# Minibinder design review: a BolA family target

The target was a transcriptional regulator of the BolA protein family from Cohaesibacter gelatinilyticus.

Target sequence: MTVKHTIEKKLNHQLQPDFLEVIDESEKHHGHGGWREGGQTHFAVKIQAKAFTDLSRVQAHRLVHEIIAEELAGPVHALRLEIIKP

Starting minibinder sequence: QTITLSKKEAKKAFKLYKKISSEDAKEVLDFMMKEIKEAEENDIDYVVLLNIYKGAVTLTLIIDDPDDPRSYAVPVMELNNQ

This is the structural model for those sequences.
């Protein structure tokens, strides 16, 4: 299971978002001349979920970071997160 | 374990971890420091968290902008080799 799919699975399960976008933005491979394993270290996440409605912006961001803390402790080198309240 | 850093502590942490982190992490840390400067210039509040999870130290920056709420995270150190 890829890191991207793991992040998607965790966020879908925990938050049941109305919108979820997880993009692998590993900048070291702009040229695709050959397949390289070991990408998937830089991610951008955009998410909208009713679970955020009663949370402050800080609380919502903290919640998402806690859900994927294991990935941040391991394969993920950088995360950019945007949260959209419904 | 998650610790909220004061803004003074956060700036010290960014400087410290920039010195000891990989080149990849340094680039992200520089970007996050630029985001902080921009937030301060525009009177937008922000929060910096230091997270320790399974021996990894992660810095998280949350920009509390009502028009563009966003956050960034970067692992900056392993306390235990994994």
């Amino acid at each position: 299971m890829t890191v991207k799919h793991t992040i998607e699975k965790k966020l879908n399960h925990q938050l049941q978002p109305d919108f979820l976008e997880v993009i692998d933005e590993s900048e070291k491979h702009h040229g695709h001349g050959g397949w390289r394993e070991g990408g998937q270290t830089h991610f951008a996440v955009k998410i909208q979920a009713k679970a955020f409605t009663d949370l402050s912006r800080v609380q919502a961001h903290r919640l998402v970071h806690e859900i994927i803390a294991e990935e941040l402790a391991g394969p993920v080198h950088a995360l950019r997160l945007e949260i959209i309240k419904p | 374990q998650t610790i909220t850093l004061s803004k003074k502590e956060a700036k010290k942490a960014f400087k410290l971890y920039k010195k000891i982190s990989s080149e990849d992490a340094k680039e992200v840390l520089d970007f996050m420091m630029k985001e902080i400067k921009e937030a301060e210039e525009n009177d937008i509040d922000y929060v910096v968290l230091l997270n320790i999870y399974k021996g990894a130290v992660t810095l998280t920056l949350i920009i509390d902008d009502p028009d563009d709420p966003r956050s960034y995270a970067v692992p900056v150190m392993e306390l235990n080799n994994q």

All structures and binding outcomes here were predicted by computation, not measured.

## The rim of the interface

With p.Ala56Ser made in the binder, binding was predicted to be comparable to that of the parent, the starting design. Ala56, in binder strand 3, rested against target Ala73, and serine did the same. A small side chain apparently sufficed, with or without a hydroxyl, and the edit was not kept.

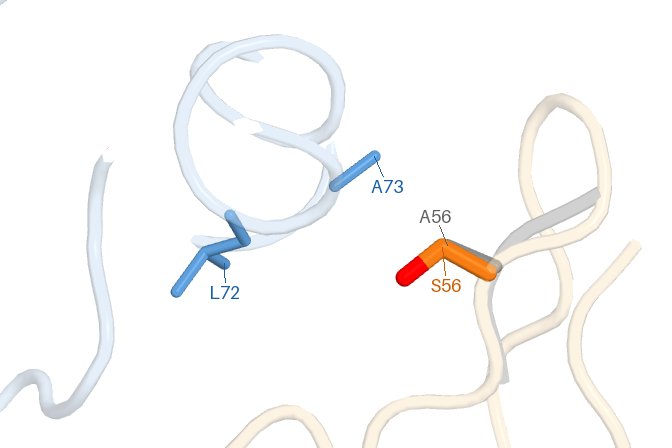
The p.Ala56Ser edit, with the old side chain in gray, the new one in orange, and target Leu72 and Ala73 in blue. Here and below, any dashes link polar atoms that lie close in one sampled model; the discussion ignores those that don't recur across predictions.

The combination of p.Asp24Trp, p.Asn51Val and p.Tyr72Trp amounted to a predicted downgrade to binding. In binder helix 2, Asp24 had hydrogen-bonded to target His42 and His77, whereas tryptophan merely leaned on His77. Binder position 51 had no consistent contact either way, and position 72 stayed against target Arg80. The lost hydrogen bonds were a plausible cause, though no single edit could be blamed.

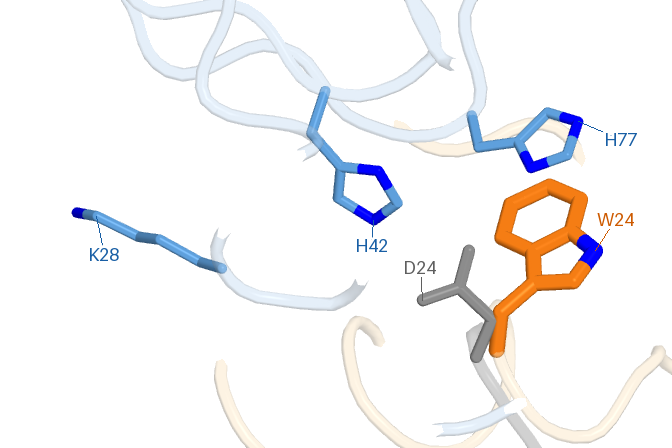
The p.Asp24Trp edit with target Lys28, His42 and His77.

As a variant of the parent, p.Asp64Ala was a weaker binder in the prediction. Asp64, in the binder loop before strand 4, had lain against target Arg57 and Val58 and formed a salt bridge with the arginine. Alanine only grazed Arg57, and contacts with target Arg62, Glu70 and Leu72 also disappeared. The charge pair probably helped anchor this loop.

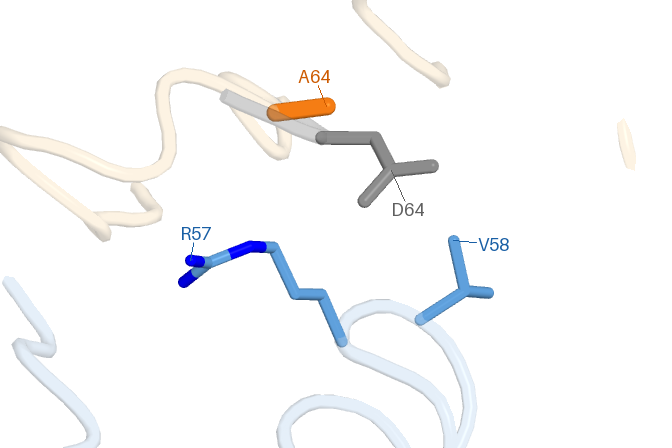
The p.Asp64Ala edit beside target Arg57 and Val58.

## Binder strand 4 and its surroundings

Per the model, p.Ser71Trp probably lowered affinity sharply. Ser71, in binder strand 4, had nestled against target His61 and His65 and hydrogen-bonded to both, while its backbone paired with target Leu81. The mutant could not be placed reliably on the target, suggesting that an indole ring was too large for this polar niche.

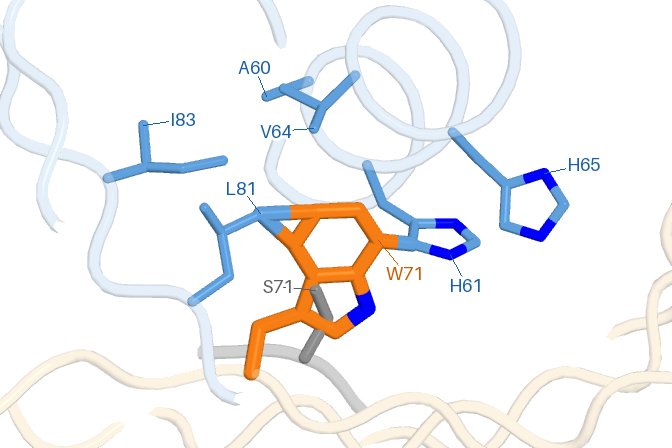
The p.Ser71Trp edit among target His61, Val64, His65 and Leu81.

Introducing p.Glu78Val into the binder kept its predicted affinity about level. Both glutamate and valine at this strand 4 position only brushed target Ala73, which may explain the indifference. The salt bridge from binder Lys54 to target Glu70 vanished without evident cost, and the parent was retained.

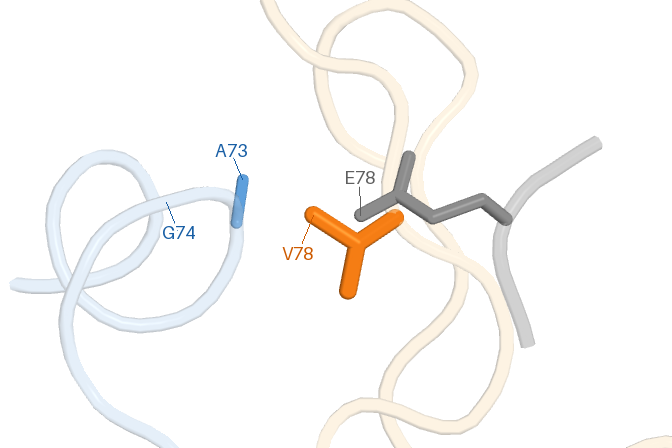
The p.Glu78Val edit near target Ala73 and Gly74.

When p.Val28Phe was made, binding was expected to be poorer. Val28, in binder helix 2, sat against target Ala78. Phenylalanine kept that contact without finding another, and binder Pro75 parted from target Val76. The larger ring may have disturbed the fit nearby.

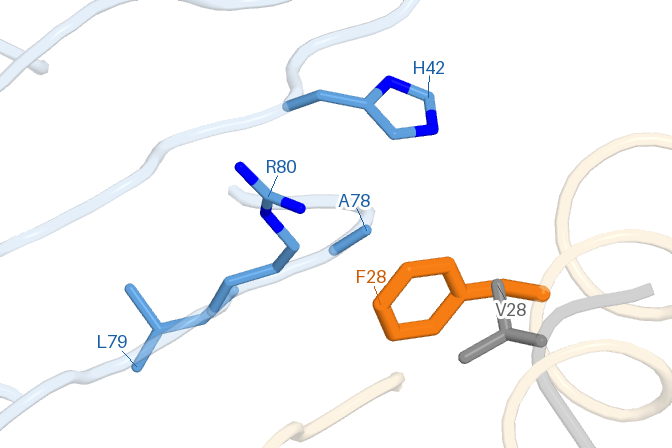
The p.Val28Phe edit with target His42, Ala78, Leu79 and Arg80.

Together, p.Asp64Val, p.Ser71Met and p.Tyr72Met represented a severe downgrade to modelled binding. No trustworthy complex emerged, so the new contacts could not be read. The mutant removed the binder's charged partner for target Arg57, its hydroxyl beside target His61 and His65, and its ring against target Arg80. Any of these losses could have contributed.

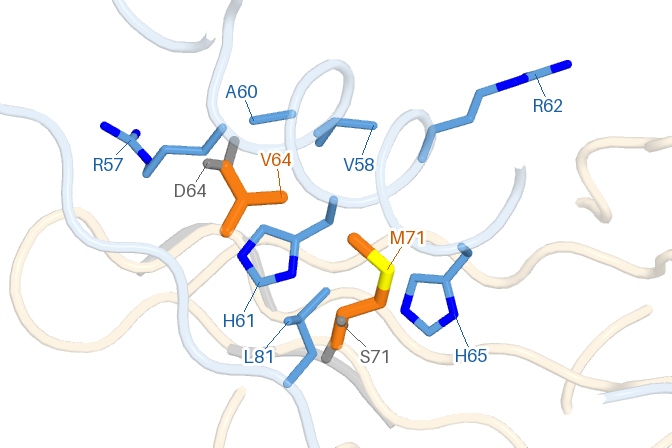
The p.Ser71Met and p.Asp64Val edits, overlaid on the parent's pose, with target Arg57, Val58, His61 and His65.

## Along the target's helices

Compared with the parent, still the starting design, p.Tyr53Phe was predicted to be an equally effective binder. Tyr53, in binder strand 2, covered target Ala69, Glu70 and Ala73, and phenylalanine stayed on Ala69 and Glu70. The hydroxyl seemed dispensable, but the edit was not carried forward.

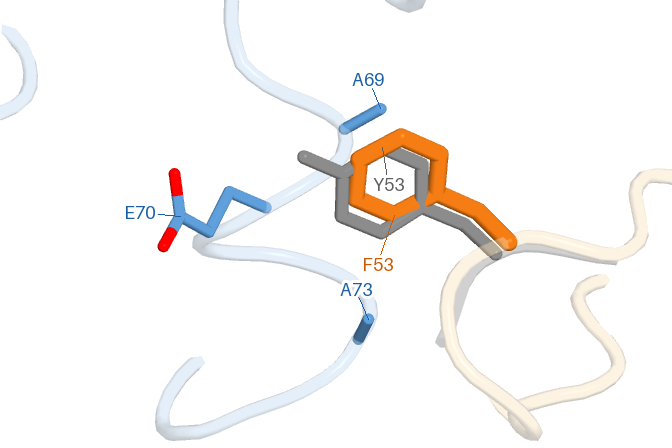
The p.Tyr53Phe edit beside target Ala69, Glu70 and Ala73.

According to the model, p.Asp64Gln probably lowered affinity. Glutamine lost the salt bridge to target Arg57 and only skimmed that residue and Val58. Binder Asn51 gained a contact with target His65, but binder Thr60 lost its packing there and Ser71 its hydrogen bond. Since a polar amide fell short just as alanine had, the negative charge was likely what mattered.

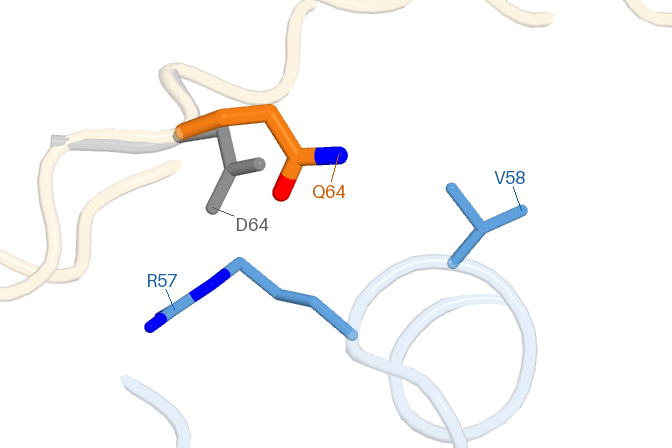
The p.Asp64Gln edit with target Arg57 and Val58, the parent overlaid on the mutant's pose.

Introducing p.Ala56Leu lowered the binder's computed affinity. Leucine reached target Leu72 as well as Ala73, but other contacts rearranged: binder Leu49 moved from target Arg62 to Val58, binder Tyr53 left target Glu70, and binder Pro69 left target Arg57. Given that serine was tolerated, the extra bulk probably unsettled the fit along the helices.

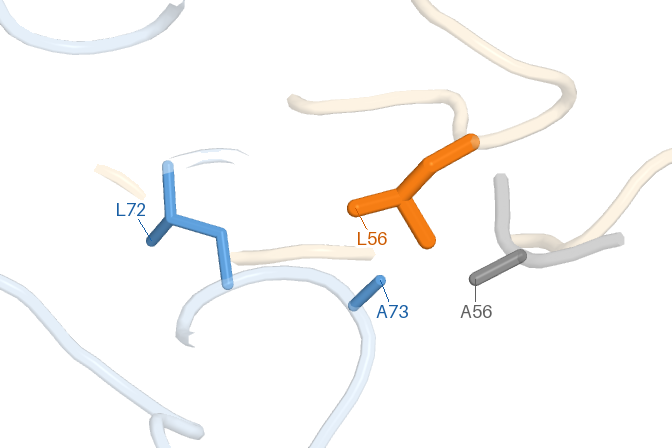
The p.Ala56Leu edit next to target Leu72 and Ala73.

## Around the paired strands

With p.Ser71Leu in place, binding was predicted to be far poorer. Leucine touched target His61, His65, Leu72 and Leu79 but lost the hydrogen bonds to the histidines, and its backbone partner switched from target Leu81 to Leu79. The binder shifted, picking up contacts elsewhere while its Asp24 let go of target His42 and His77. Like the other Ser71 mutants, this suggested that a small polar residue was needed to seat the strand.

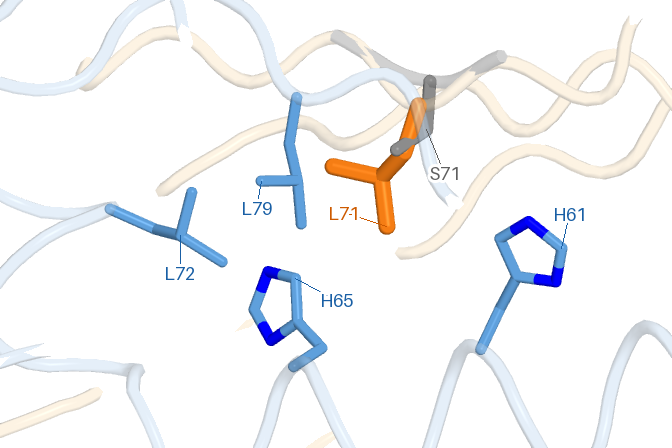
The p.Ser71Leu edit with target His61, His65, Leu72 and Leu79, the parent overlaid on the mutant's pose.

The mutant combining p.Val28Ala, p.Pro66Val and p.Arg70Lys was a downgrade to expected binding. Binder Ala28 no longer reached target Ala78. In the binder loop, Val66 made only glancing contact with target Arg57, and Pro69 lost its hold on it. Binder Lys70, like the arginine before it, hardly engaged target His61 and Leu81. Thinner packing was a reasonable explanation, although the edits were not tested separately.

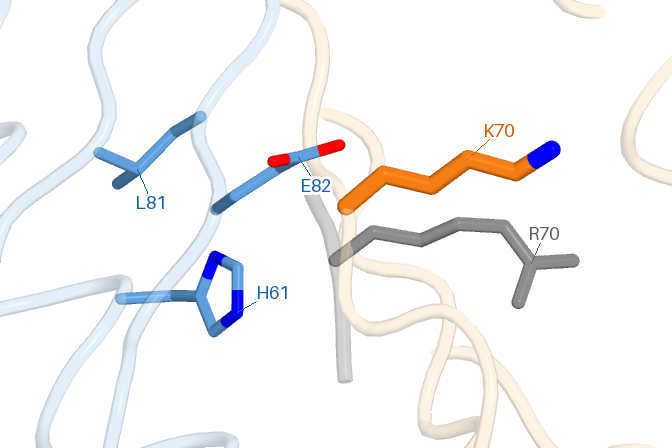
The p.Arg70Lys edit near target His61, Leu81 and Glu82.

As a variant of the parent, p.Tyr72Leu was modelled as a weaker binder. Both side chains lay against target Arg80 from strand 4, though neighbouring binder Ala73 lost touch with target Leu72. A flat aromatic ring may offer arginine a better surface than a branched aliphatic group does, but the contacts alone did not establish this.

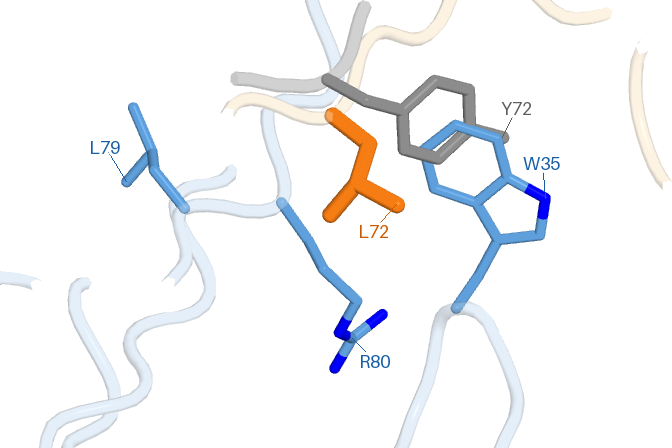
The p.Tyr72Leu edit with target Trp35, Leu79 and Arg80.

## Opposite target His65 and Arg62

Per the model, p.Thr60Ile probably boosted affinity, and this mutant became the parent. From binder strand 3, isoleucine met target His65 just as threonine had. It keeps the β-branching that suits a strand and may have given the histidine ring a more hydrophobic surface. The contacts did not explain the gain, since the only changes were losses: binder Lys54's salt bridge to target Glu70 and binder Pro75's contact with target Val76.

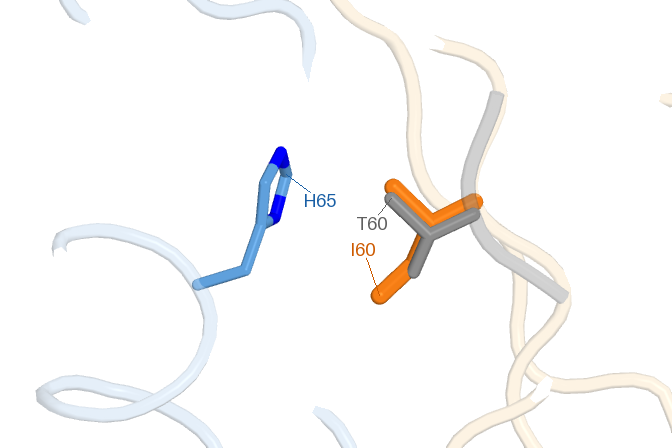
The p.Thr60Ile edit beside target His65.

Introducing p.Leu49Asp into this new parent raised its predicted affinity, and the edit was carried forward. Leu49, in binder strand 2, had simply rested on target Arg62, whereas aspartate formed a salt bridge with it. Pairing the arginine's positive charge apparently served better than covering it with hydrocarbon, echoing binder Asp64 opposite target Arg57.

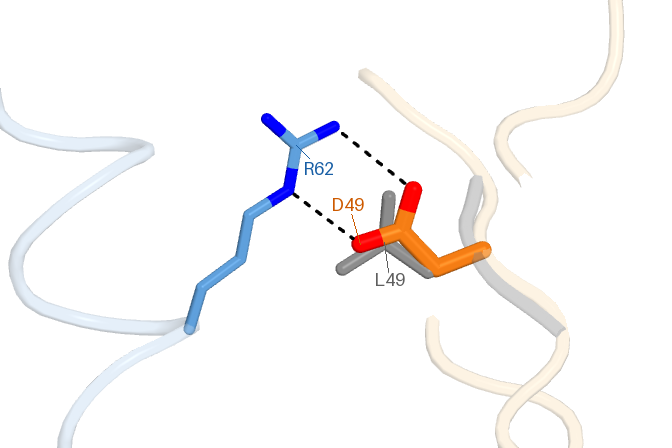
The p.Leu49Asp edit beside target Arg62.

## The target's helix end and adjoining loop

When p.Pro75Arg was made, modelled binding remained comparable, and the parent was unchanged. Binder Pro75, in strand 4, had lain against target Val76 and His77. Arginine hydrogen-bonded to the backbone of target Leu72, Gly74 and Val76, and its main chain, which has the amide hydrogen that proline lacks, paired with target His77. The cost of desolvating and ordering a long, charged side chain may have offset these bonds.

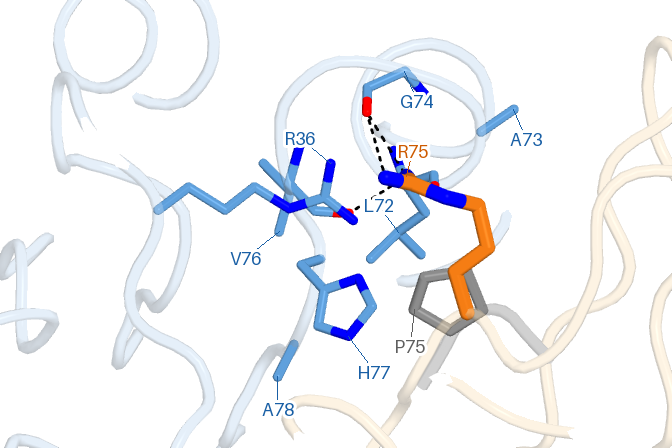
The p.Pro75Arg edit with target Leu72, Gly74, Val76 and His77.

Taken together, p.Val28Thr, p.Asp68Lys and p.Pro75Arg were a predicted upgrade to binding, and all three entered the parent. Binder Thr28 had less contact with target Ala78 than valine had. In the binder loop, Asp68 had sat near the like charge of target Glu82, and lysine now packed against that glutamate. Binder Arg75 bonded to the target backbone as before, adding target Ala73, while binder Tyr53 and Lys54 gained polar contacts with target Glu70. Some contacts went, including that of binder Ile60 with target His65. Because p.Pro75Arg alone had been neutral, relief of charge repulsion was a plausible contributor, but no mutant isolated it.

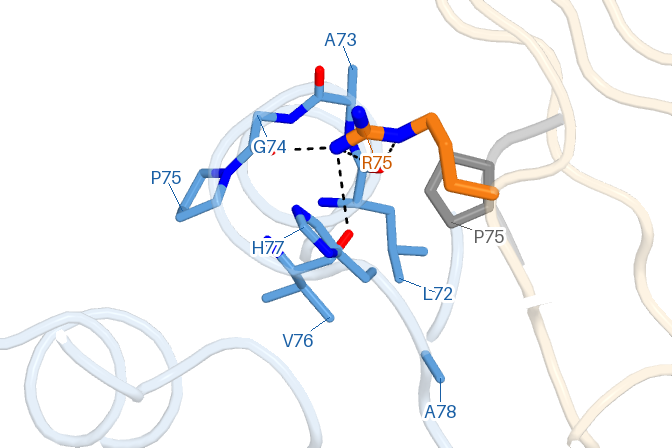
The p.Pro75Arg edit among target Leu72, Ala73, Gly74, Val76 and His77.

Against that parent, p.Tyr53Leu was predicted to be about as effective a binder, and it was not adopted. Leucine still covered target Ala69, Glu70 and Ala73 but gave up the hydrogen bond to Glu70, while binder Ile60 regained target His65. As with phenylalanine, covering this patch seemed to matter more than the hydroxyl did.

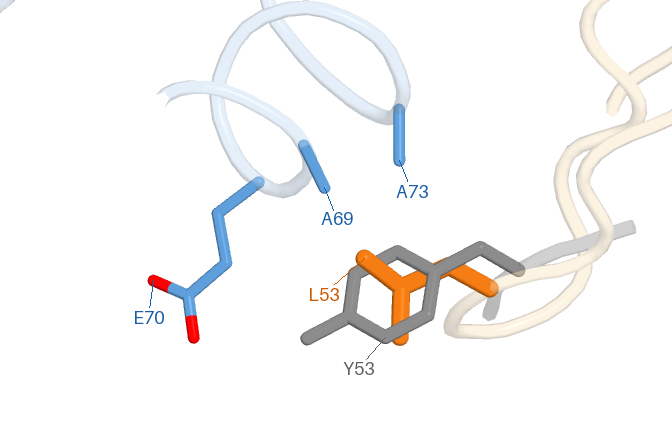
The p.Tyr53Leu edit beside target Ala69, Glu70 and Ala73.

## The interface as a whole

The best design carried p.Val28Thr, p.Leu49Asp, p.Thr60Ile, p.Asp68Lys and p.Pro75Arg. It was predicted to bind far better than the starting design, and its interface was modelled with confidence.

Final sequence: QTITLSKKEAKKAFKLYKKISSEDAKETLDFMMKEIKEAEENDIDYVVDLNIYKGAVTLILIIDDPDKPRSYAVRVMELNNQ

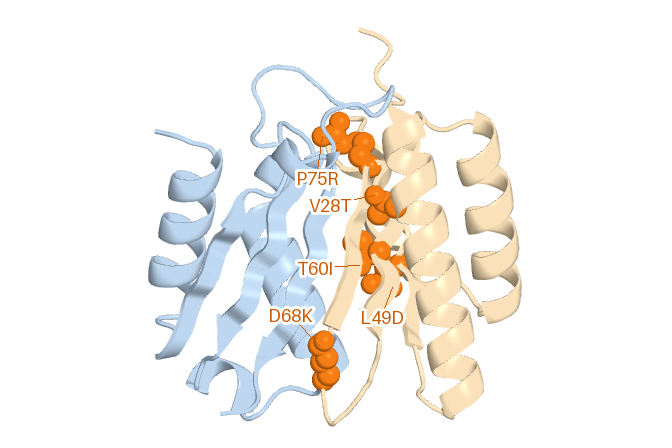
The final complex, with the target in pale blue, the binder in pale orange, and side chains that differ from the start as orange spheres.

The predictions favored a binder whose strand 4 and preceding loop paired, backbone to backbone, with target His77, Leu79, Leu81 and Ile83. At the centre, they called for the small, polar binder Ser71 against target His61 and His65, with Ile60 nearby and Tyr72 against target Arg80. They also favored complementary charges, with binder Asp64 facing target Arg57 and binder Asp49 facing target Arg62. Support for binder Asp24 near target His42, binder Lys68 near target Glu82 and binder Arg75 along the target loop came only from combined edits. Binder position 53 accepted tyrosine, phenylalanine or leucine, and position 78 tolerated losing its charge.

Above all, the predictions argued against large hydrophobic side chains at binder position 71. They also disfavored neutralizing binder Asp64 and adding bulk at binder positions 28 and 56, where small side chains sufficed against target Ala78 and Ala73.